# Designing a minibinder for a HigB family toxin

The site on this HigB family toxin, from a type II toxin-antitoxin system of unclassified Acidobacteriota, poses a mixed chemical problem. Its strands and helices present aliphatic and aromatic side chains alongside charged and polar ones, so a binder must cover nonpolar surface without stranding polar groups away from water.

Target sequence: MIGKHLIEAAQKKHPTWKGSLGSWVRIVEGVNPPWSNFPAVRRTRKDTDPVGDCVVFNIKDNDARLIAYINYEMGTVTVLAVLTHKEYDKGGWKNACNC

Starting design, an 87-residue minibinder: NNGNGDDDEKLEDAINELAFFYMGLQIETVKKMSVYSRAIKRIKDRAGGGLSSDDRAKIRFYTAILRPLSKRLDFYLLMFKALADLL

Predicted structure:
């Protein structure tokens, strides 16, 4: 997993997300075999949306959105951002995801 | 909205815009790295444990291209984190 320090920063800034982000990390790092396509991601976490080049995960009952890039061929996950619901709804992240 | 929060909102919007610019650079860099990482993986998968001299030379070449890209990715991740910490 690339960008894991963004998870740690979000957990520090939002202590109430610590458990949910920790659980997400454990699930993603424990995926075996690695995700080969988006349907495999949704089988692991059903509340997941593809948005352009990015994959969006719901964290802590939609209090937060985790934005990731998934390289399905290499099986790597890059954490790009952890946004509050408010930051996510503003939509500024979408340009980076080409949508 | 022009009240007492107008300058703070403009600053937050500017910080977010810059952070998302670096997020875009992260994605493009990871995509570019994937070209060379995939080439290495294909050589290793095809050769199994028996890498030829030519195979090892190709892997060294692709690794040399990946090294500066990896450093660039680390920089973009650091810049994004620094900007996000300001919010």
């Amino acid at each position: 997993m690339i960008g894991k320090h963004l998870i740690e920063a979000a957990q520090k800034k939002h202590p109430t997300w610590k458990g949910s982000l920790g659980s997400w990390v454990r699930i993603v790092e424990g995926v075996n075999p690695p995700w080969s396509n988006f349907p495999a991601v949704r089988r692991t976490r059903k509340d997941t949306d593809p948005v352009g080049d990015c994959v969006v995960f719901n964290i802590k009952d939609n209090d937060a959105r985790l934005i990731a890039y998934i390289n399905y061929e290499m099986g790597t996950v890059t954490v790009l951002a952890v946004l509050t619901h408010k930051e996510y709804d503003k939509g500024g992240w979408k340009n980076a995801c080409n949508c | 909205n022009n009240g007492n929060g107008d300058d703070d909102e403009k600053l937050e919007d500017a910080i977010n815009e810059l952070a998302f610019f670096y997020m875009g650079l992260q994605i493009e860099t990871v995509k570019k790295m994937s070209v060379y990482s995939r080439a290495i993986k294909r050589i290793k998968d095809r050769a199994g444990g028996g890498l030829s001299s030519d195979d090892r030379a190709k892997i060294r070449f692709y690794t040399a291209i990946l090294r500066p890209l990896s450093k660039r990715l680390d920089f973009y991740l650091l810049m994004f984190k620094a900007l996000a910490d300001l919010l």

The binder's first helix crosses the target's strands, while its second lies mainly against the target helix bearing His5 and Leu6. All structures and binding outcomes here are computed predictions, and none has been measured.

Trial 1. The predicted outcome of changing Leu77 to His is no real change in binding. In the binder's second helix, leucine rests against target Gly3 and His5, whereas histidine keeps only Gly3. Binder Lys81 also leaves His5, suggesting that these contacts add little. Leu77 stays.

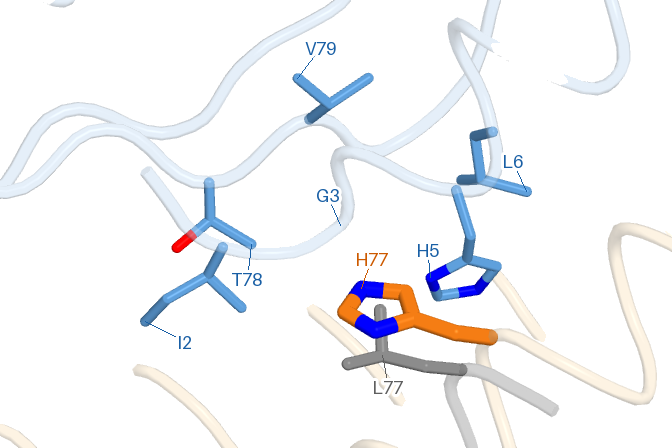
Leu77 to His, with the old side chain gray, the new one orange and target residues, including Gly3 and His5, blue. Only one of the repeated predictions is pictured each time, with dashes for its possible hydrogen bonds; the description keeps to bonds found in a majority of the models.

Trial 2. By the model's reckoning, the Met23 to Ile variant is a weaker binder than the best design so far. Methionine reaches from the first helix to target Ile67, Leu80, Trp93 and Ala96. The shorter, branched isoleucine misses Ile67 and Trp93, probably leaving this hydrophobic patch underfilled. Met23 stays.

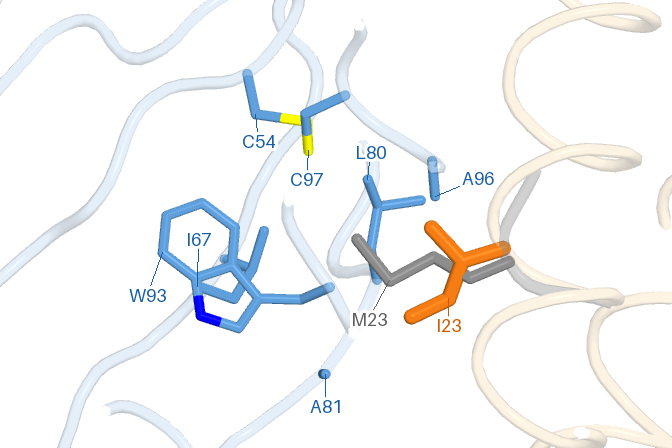
Met23 to Ile, with target Ile67, Leu80, Trp93 and Ala96.

Trial 3. In the Leu77 to Ala variant, the binder's modelled hold on the target is essentially unchanged. Alanine gives up leucine's packing on target Gly3 and His5 and only grazes His5 and Leu6. The position again appears undemanding, and the change is not kept.

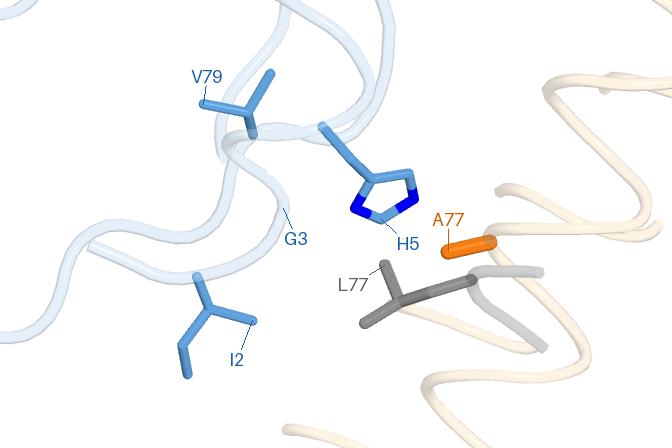
Leu77 to Ala, with target Gly3 and His5.

Trial 4. Relative to the best design so far, Asp13 to Trp is predicted to make a poorer binder. Aspartate, in the first helix, only brushes target Lys90, and the tryptophan variant cannot be placed reliably, so the contacts do not explain the loss. Asp13 stays.

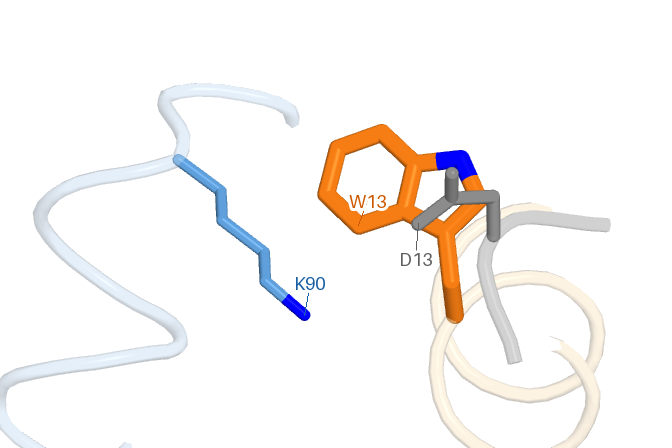
Asp13 to Trp, with target Lys90.

Trial 5. Computed binding after Phe20 to Gln, Ser34 to Val and Lys81 to Phe is far worse. Beforehand, Phe20 nestles against target Leu83, Gly92 and Trp93, Ser34 hydrogen-bonds to target Asn71, and Lys81 lies on target His5 and Leu6. The variant has no dependable pose and is dropped. Losing the ring or the hydroxyl could be costly, but neither is tested alone.

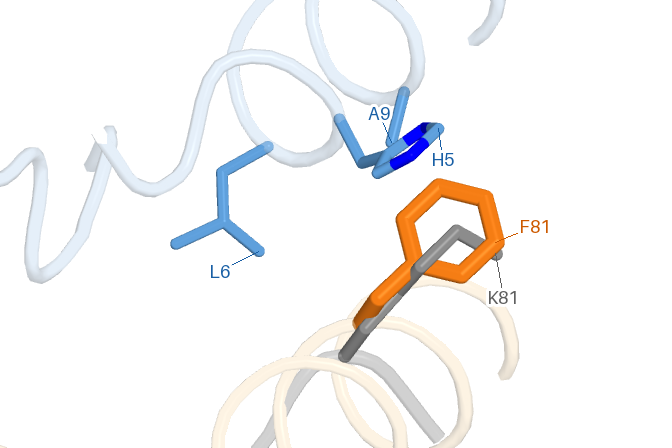
Lys81 to Phe, with target His5, Leu6 and Ala9.

Trial 6. The outcome of Ile27 to Trp, Glu28 to Ser and Lys31 to Ile is a large predicted loss of binding. In the first helix, Ile27 contacts target Tyr69, Leu80, Ala96 and Cys97, Glu28 skims target Asn98, and Lys31 forms a salt bridge with target Asp53. No convincing complex emerges, so crowding and the missing charge are only possible causes. None of the changes is kept.

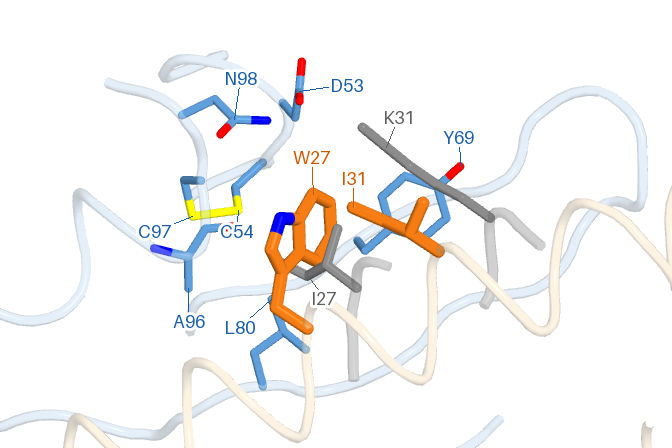
Ile27 to Trp and Lys31 to Ile, with target Asp53, Tyr69 and Leu80.

Trial 7. By the model's reckoning, the Ile27 to Leu variant is a far stronger binder. Leucine keeps target Tyr69 and Leu80 but gives up Ala96 and Cys97, and binder Gln26 stops packing on Leu80. The contacts do not explain the gain, though leucine's shape or greater preference for helices might. Leu27 is carried forward.

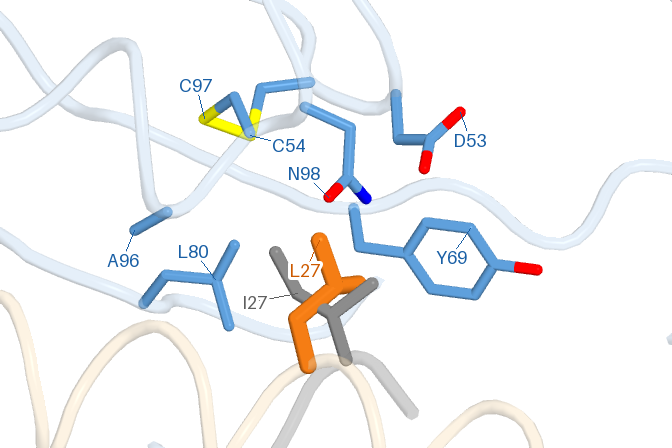
Ile27 to Leu, with target Tyr69, Leu80, Ala96 and Cys97.

Trial 8. In the Leu27 to Tyr variant, the predicted hold on the target is far weaker. Leucine fits against target Tyr69 and Leu80, whereas tyrosine yields no reliable pose, perhaps because its ring is too bulky there. Leu27 stays.

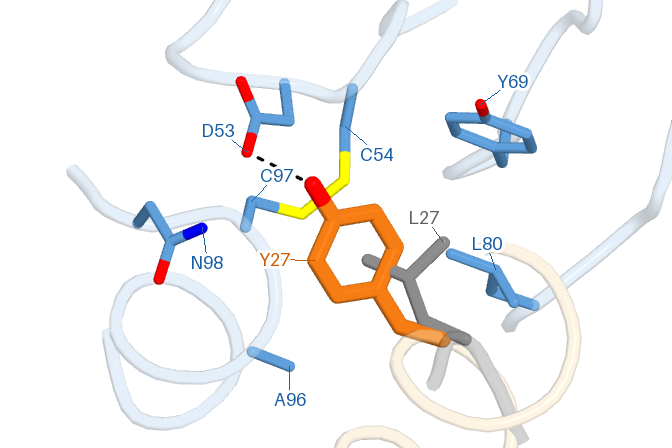
Leu27 to Tyr, with target Tyr69 and Leu80.

Trial 9. Relative to the best design so far, Leu87 to Ile gives an equivalent binder in the model. The binder's last residue goes from brushing target Lys13 and Glu87 to forming a backbone hydrogen bond with Lys13, to no evident benefit. Leu87 stays.

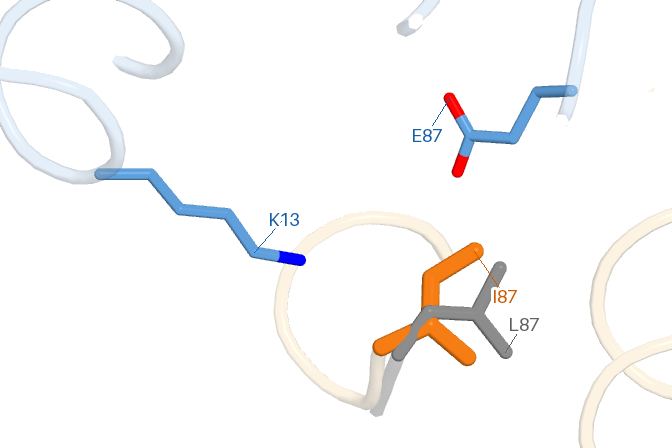
Leu87 to Ile, with target Lys13 and Glu87.

Trial 10. Expected binding after Ala84 to Val is on par with that of the best design so far. Both residues hydrogen-bond to target Lys13 through the backbone of the second helix, which may be why the side chain matters little. Ala84 stays.

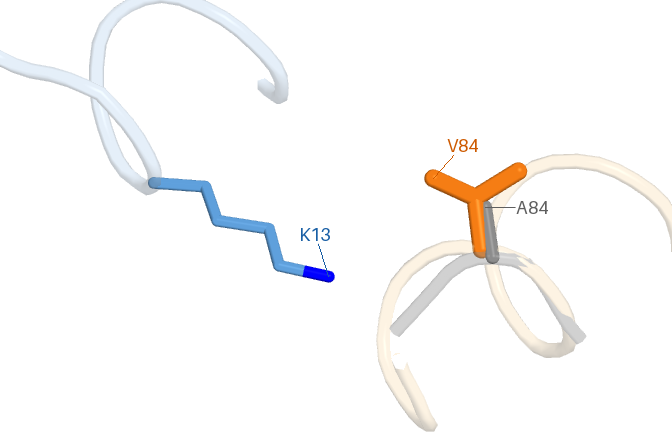
Ala84 to Val, with target Lys13.

Trial 11. The outcome of Leu27 to Phe, Ser34 to Asn and Arg38 to Glu is a large loss of computed binding. Phenylalanine adds contacts with target Asp53, Cys54 and Ala96, while binder Lys31 leaves target Tyr69. Asn34 hydrogen-bonds to target Tyr69 instead of Asn71. Glu38 takes up Asn71 but replaces a salt bridge to target Glu73 with a close approach of like charges. Repulsion and crowding may both contribute, and all three changes are dropped.

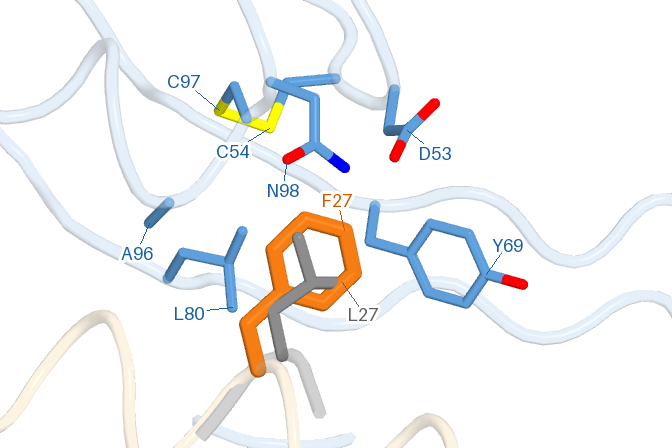
Leu27 to Phe, with target Asp53, Cys54, Tyr69 and Leu80.

Trial 12. By the model's reckoning, the Asp85 to Arg variant binds about as well as the best design so far. Either residue, late in the second helix, scarcely reaches target Lys13, so the reversed charge probably goes largely unfelt. Asp85 stays.

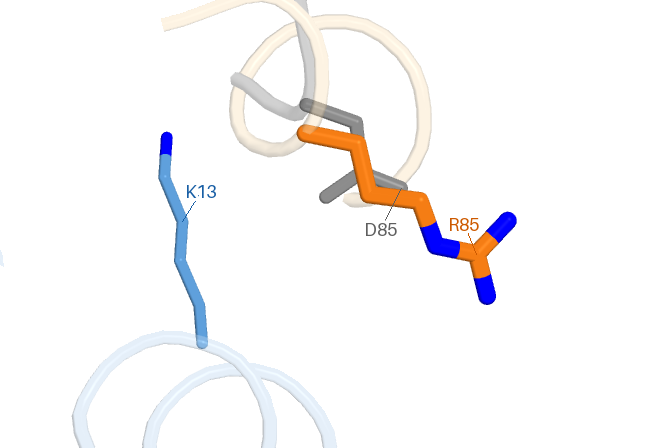
Asp85 to Arg, with target Lys13.

Trial 13. In the Leu27 to Lys variant, the modelled hold is far weaker. No trustworthy pose is found, but putting a charge where leucine meets target Tyr69 and Leu80 would plausibly carry a desolvation cost. Leu27 stays.

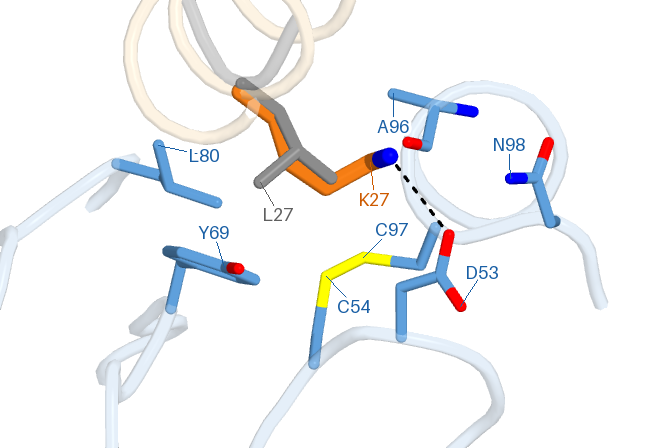
Leu27 to Lys, with target Asp53, Tyr69 and Leu80.

Trial 14. Together, Glu9 to Lys, Val30 to Arg and Phe80 to Tyr make a far poorer predicted binder. Beforehand, Glu9 grazes target Lys90, Val30 sits against target Tyr69 and Thr78, and Phe80 covers target Leu6 and Ala81. A long, charged arginine may not suit valine's place, but the variant's pose is uncertain and no change is isolated. None is kept.

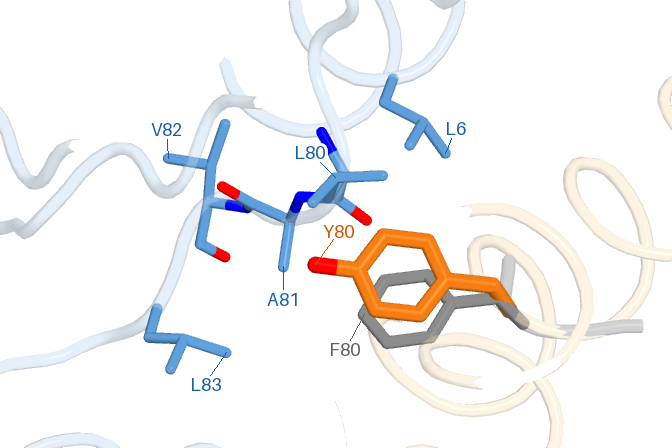
Phe80 to Tyr, with the variant laid onto the earlier design's pose beside target Leu6 and Ala81.

Trial 15. Predicted binding after Arg38 to Asn is far better than that of the best design so far. Arginine, in the first helix, lies against target Glu73 and Met74 and forms a salt bridge with Glu73. Asparagine hydrogen-bonds to both Asn71 and Glu73, and its smaller size may let the helix settle closer: binder Leu27 gains target Asp53 and Cys97, and binder Lys41 gains Glu73. Asn38 is carried forward.

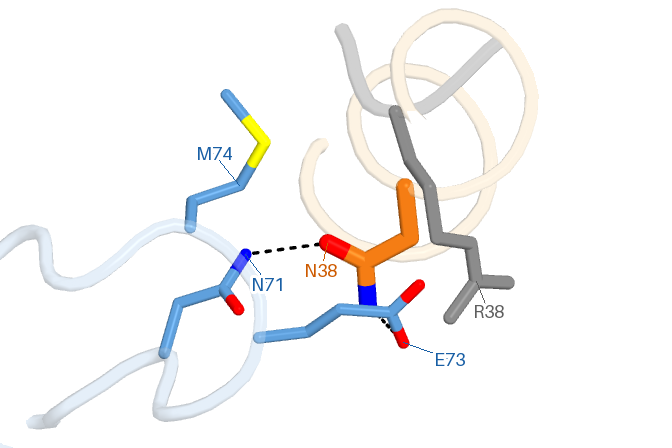
Arg38 to Asn, with target Asn71, Glu73 and Met74.

Trial 16. The outcome of Asn16 to Ile, Ala19 to Met and Lys81 to Ile is a gain in predicted binding. Ile16 packs against target Glu87 and Lys90, which asparagine only brushes. Met19 lightly meets target Leu83 and Glu87, where alanine has no lasting contact, and Ile81 adds target His5 to Leu6 and Ala9. Binder Gln26 also gains a hydrogen bond to the backbone of target Leu80. Broader nonpolar packing probably helps, though the credit cannot be divided. All three changes are carried forward.

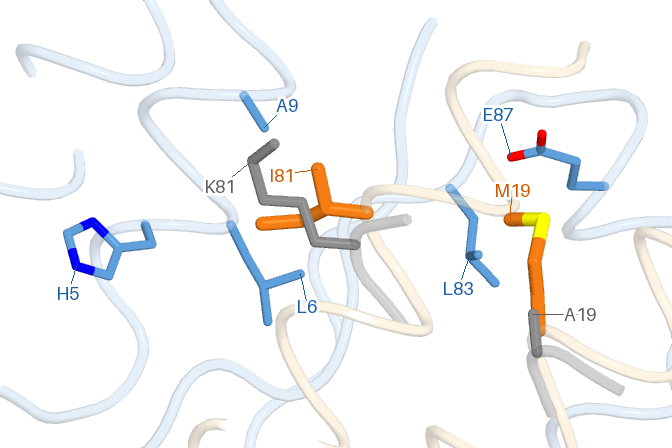
Lys81 to Ile and Ala19 to Met, with target His5, Leu6, Ala9, Leu83 and Glu87.

Trial 17. By the model's reckoning, the variant with Asp13 to Gln, Gly24 to Leu and Leu27 to Val roughly matches the best design so far. Gln13 trades the salt bridge that aspartate now makes with target Lys90 for a hydrogen bond and packing. Leu24 rests on target Ala96, which glycine hardly reaches. Val27 keeps target Leu80 and gains Ala96 but loses Asp53, Tyr69 and Cys97. Gains and losses may cancel, and none of the changes is kept.

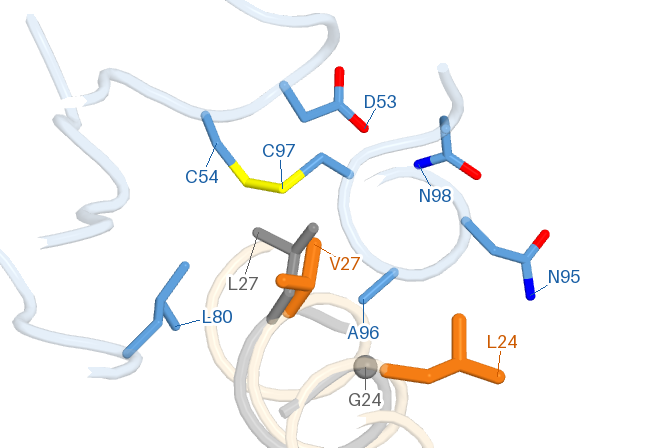
Leu27 to Val and Gly24 to Leu, with target Asp53, Leu80, Ala96 and Cys97.

Trial 18. Relative to the best design so far, Gln26 to Phe, Asn38 to Met and Ala57 to Glu make a poorer binder in the model. Phe26 packs against target Thr78 and Leu80, and Met38 against target Glu73 and Met74, but both forfeit their predecessors' hydrogen bonds, a plausible cause of the loss. Binder position 57 has no steady contact either way. The changes are dropped.

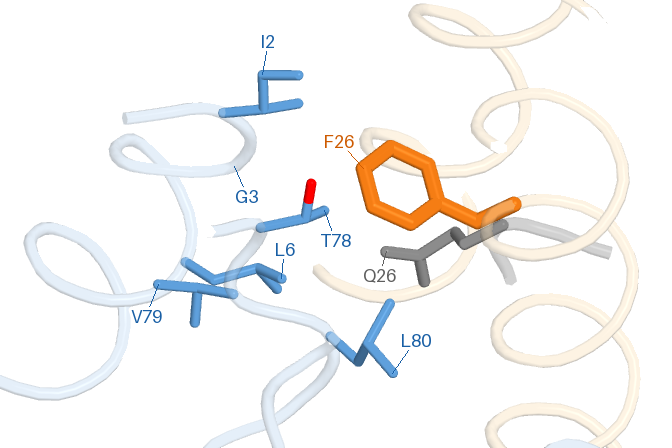
Gln26 to Phe, with target Thr78 and Leu80.

Trial 19. Computed binding after Phe80 to Tyr is on par with that of the best design so far. Tyrosine keeps target Leu6 and Ala81 and exchanges contact with Leu83 for a hydrogen bond to the Val82 backbone. This points to the other changes as the trouble in trial 14, although the surrounding design differs. Phe80 stays.

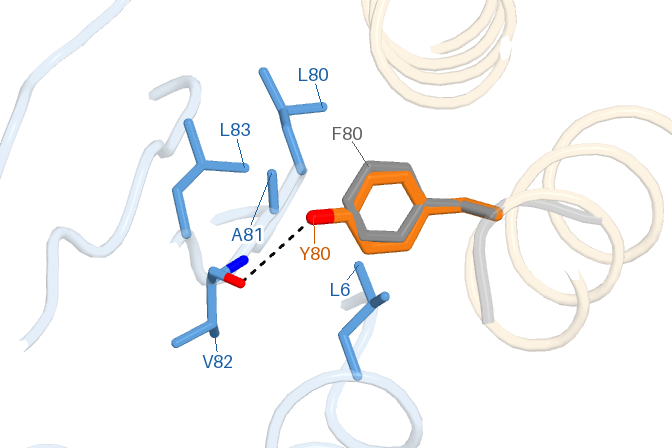
Phe80 to Tyr, with target Leu6, Ala81, Val82 and Leu83.

The best design overall comes from trial 16. It carries Asn16 to Ile, Ala19 to Met, Ile27 to Leu, Arg38 to Asn and Lys81 to Ile, and is predicted to bind far better than the start, in a confidently modelled complex.

Final sequence: NNGNGDDDEKLEDAIIELMFFYMGLQLETVKKMSVYSNAIKRIKDRAGGGLSSDDRAKIRFYTAILRPLSKRLDFYLLMFIALADLL

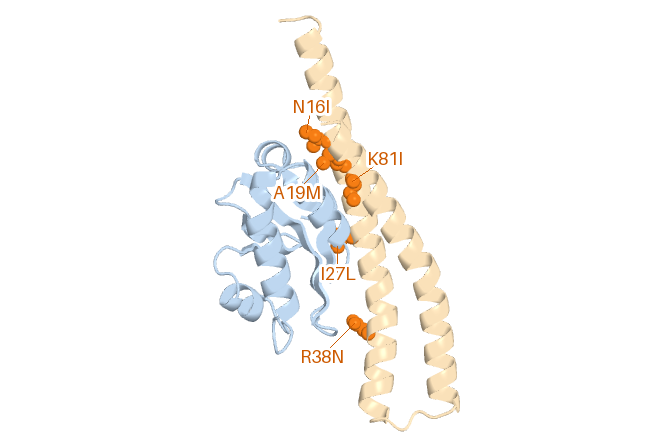
The final complex, with the target pale blue, the binder pale orange and side chains that differ from the start as orange spheres.

The predictions favor a binder whose first helix presents a closely fitted hydrophobic face: Phe20 and a long, flexible Met23 against target Trp93, and Leu27 and Val30 against target Tyr69. Beside that face they favor hydrogen-bonding side chains, most clearly Asn38 at target Asn71 and Glu73. Support for binder Phe20, Val30, Gln26, Ser34 and the Lys31 salt bridge comes only from combined changes, as does that for nonpolar residues at 16, 19 and 81. Binder position 80 accepts Phe or Tyr, and positions 77, 84, 85 and 87 tolerate the changes tried. The predictions argue against aromatic residues or lysine at 27, isoleucine at 23, tryptophan at 13 and, less certainly, a negative charge beside target Glu73.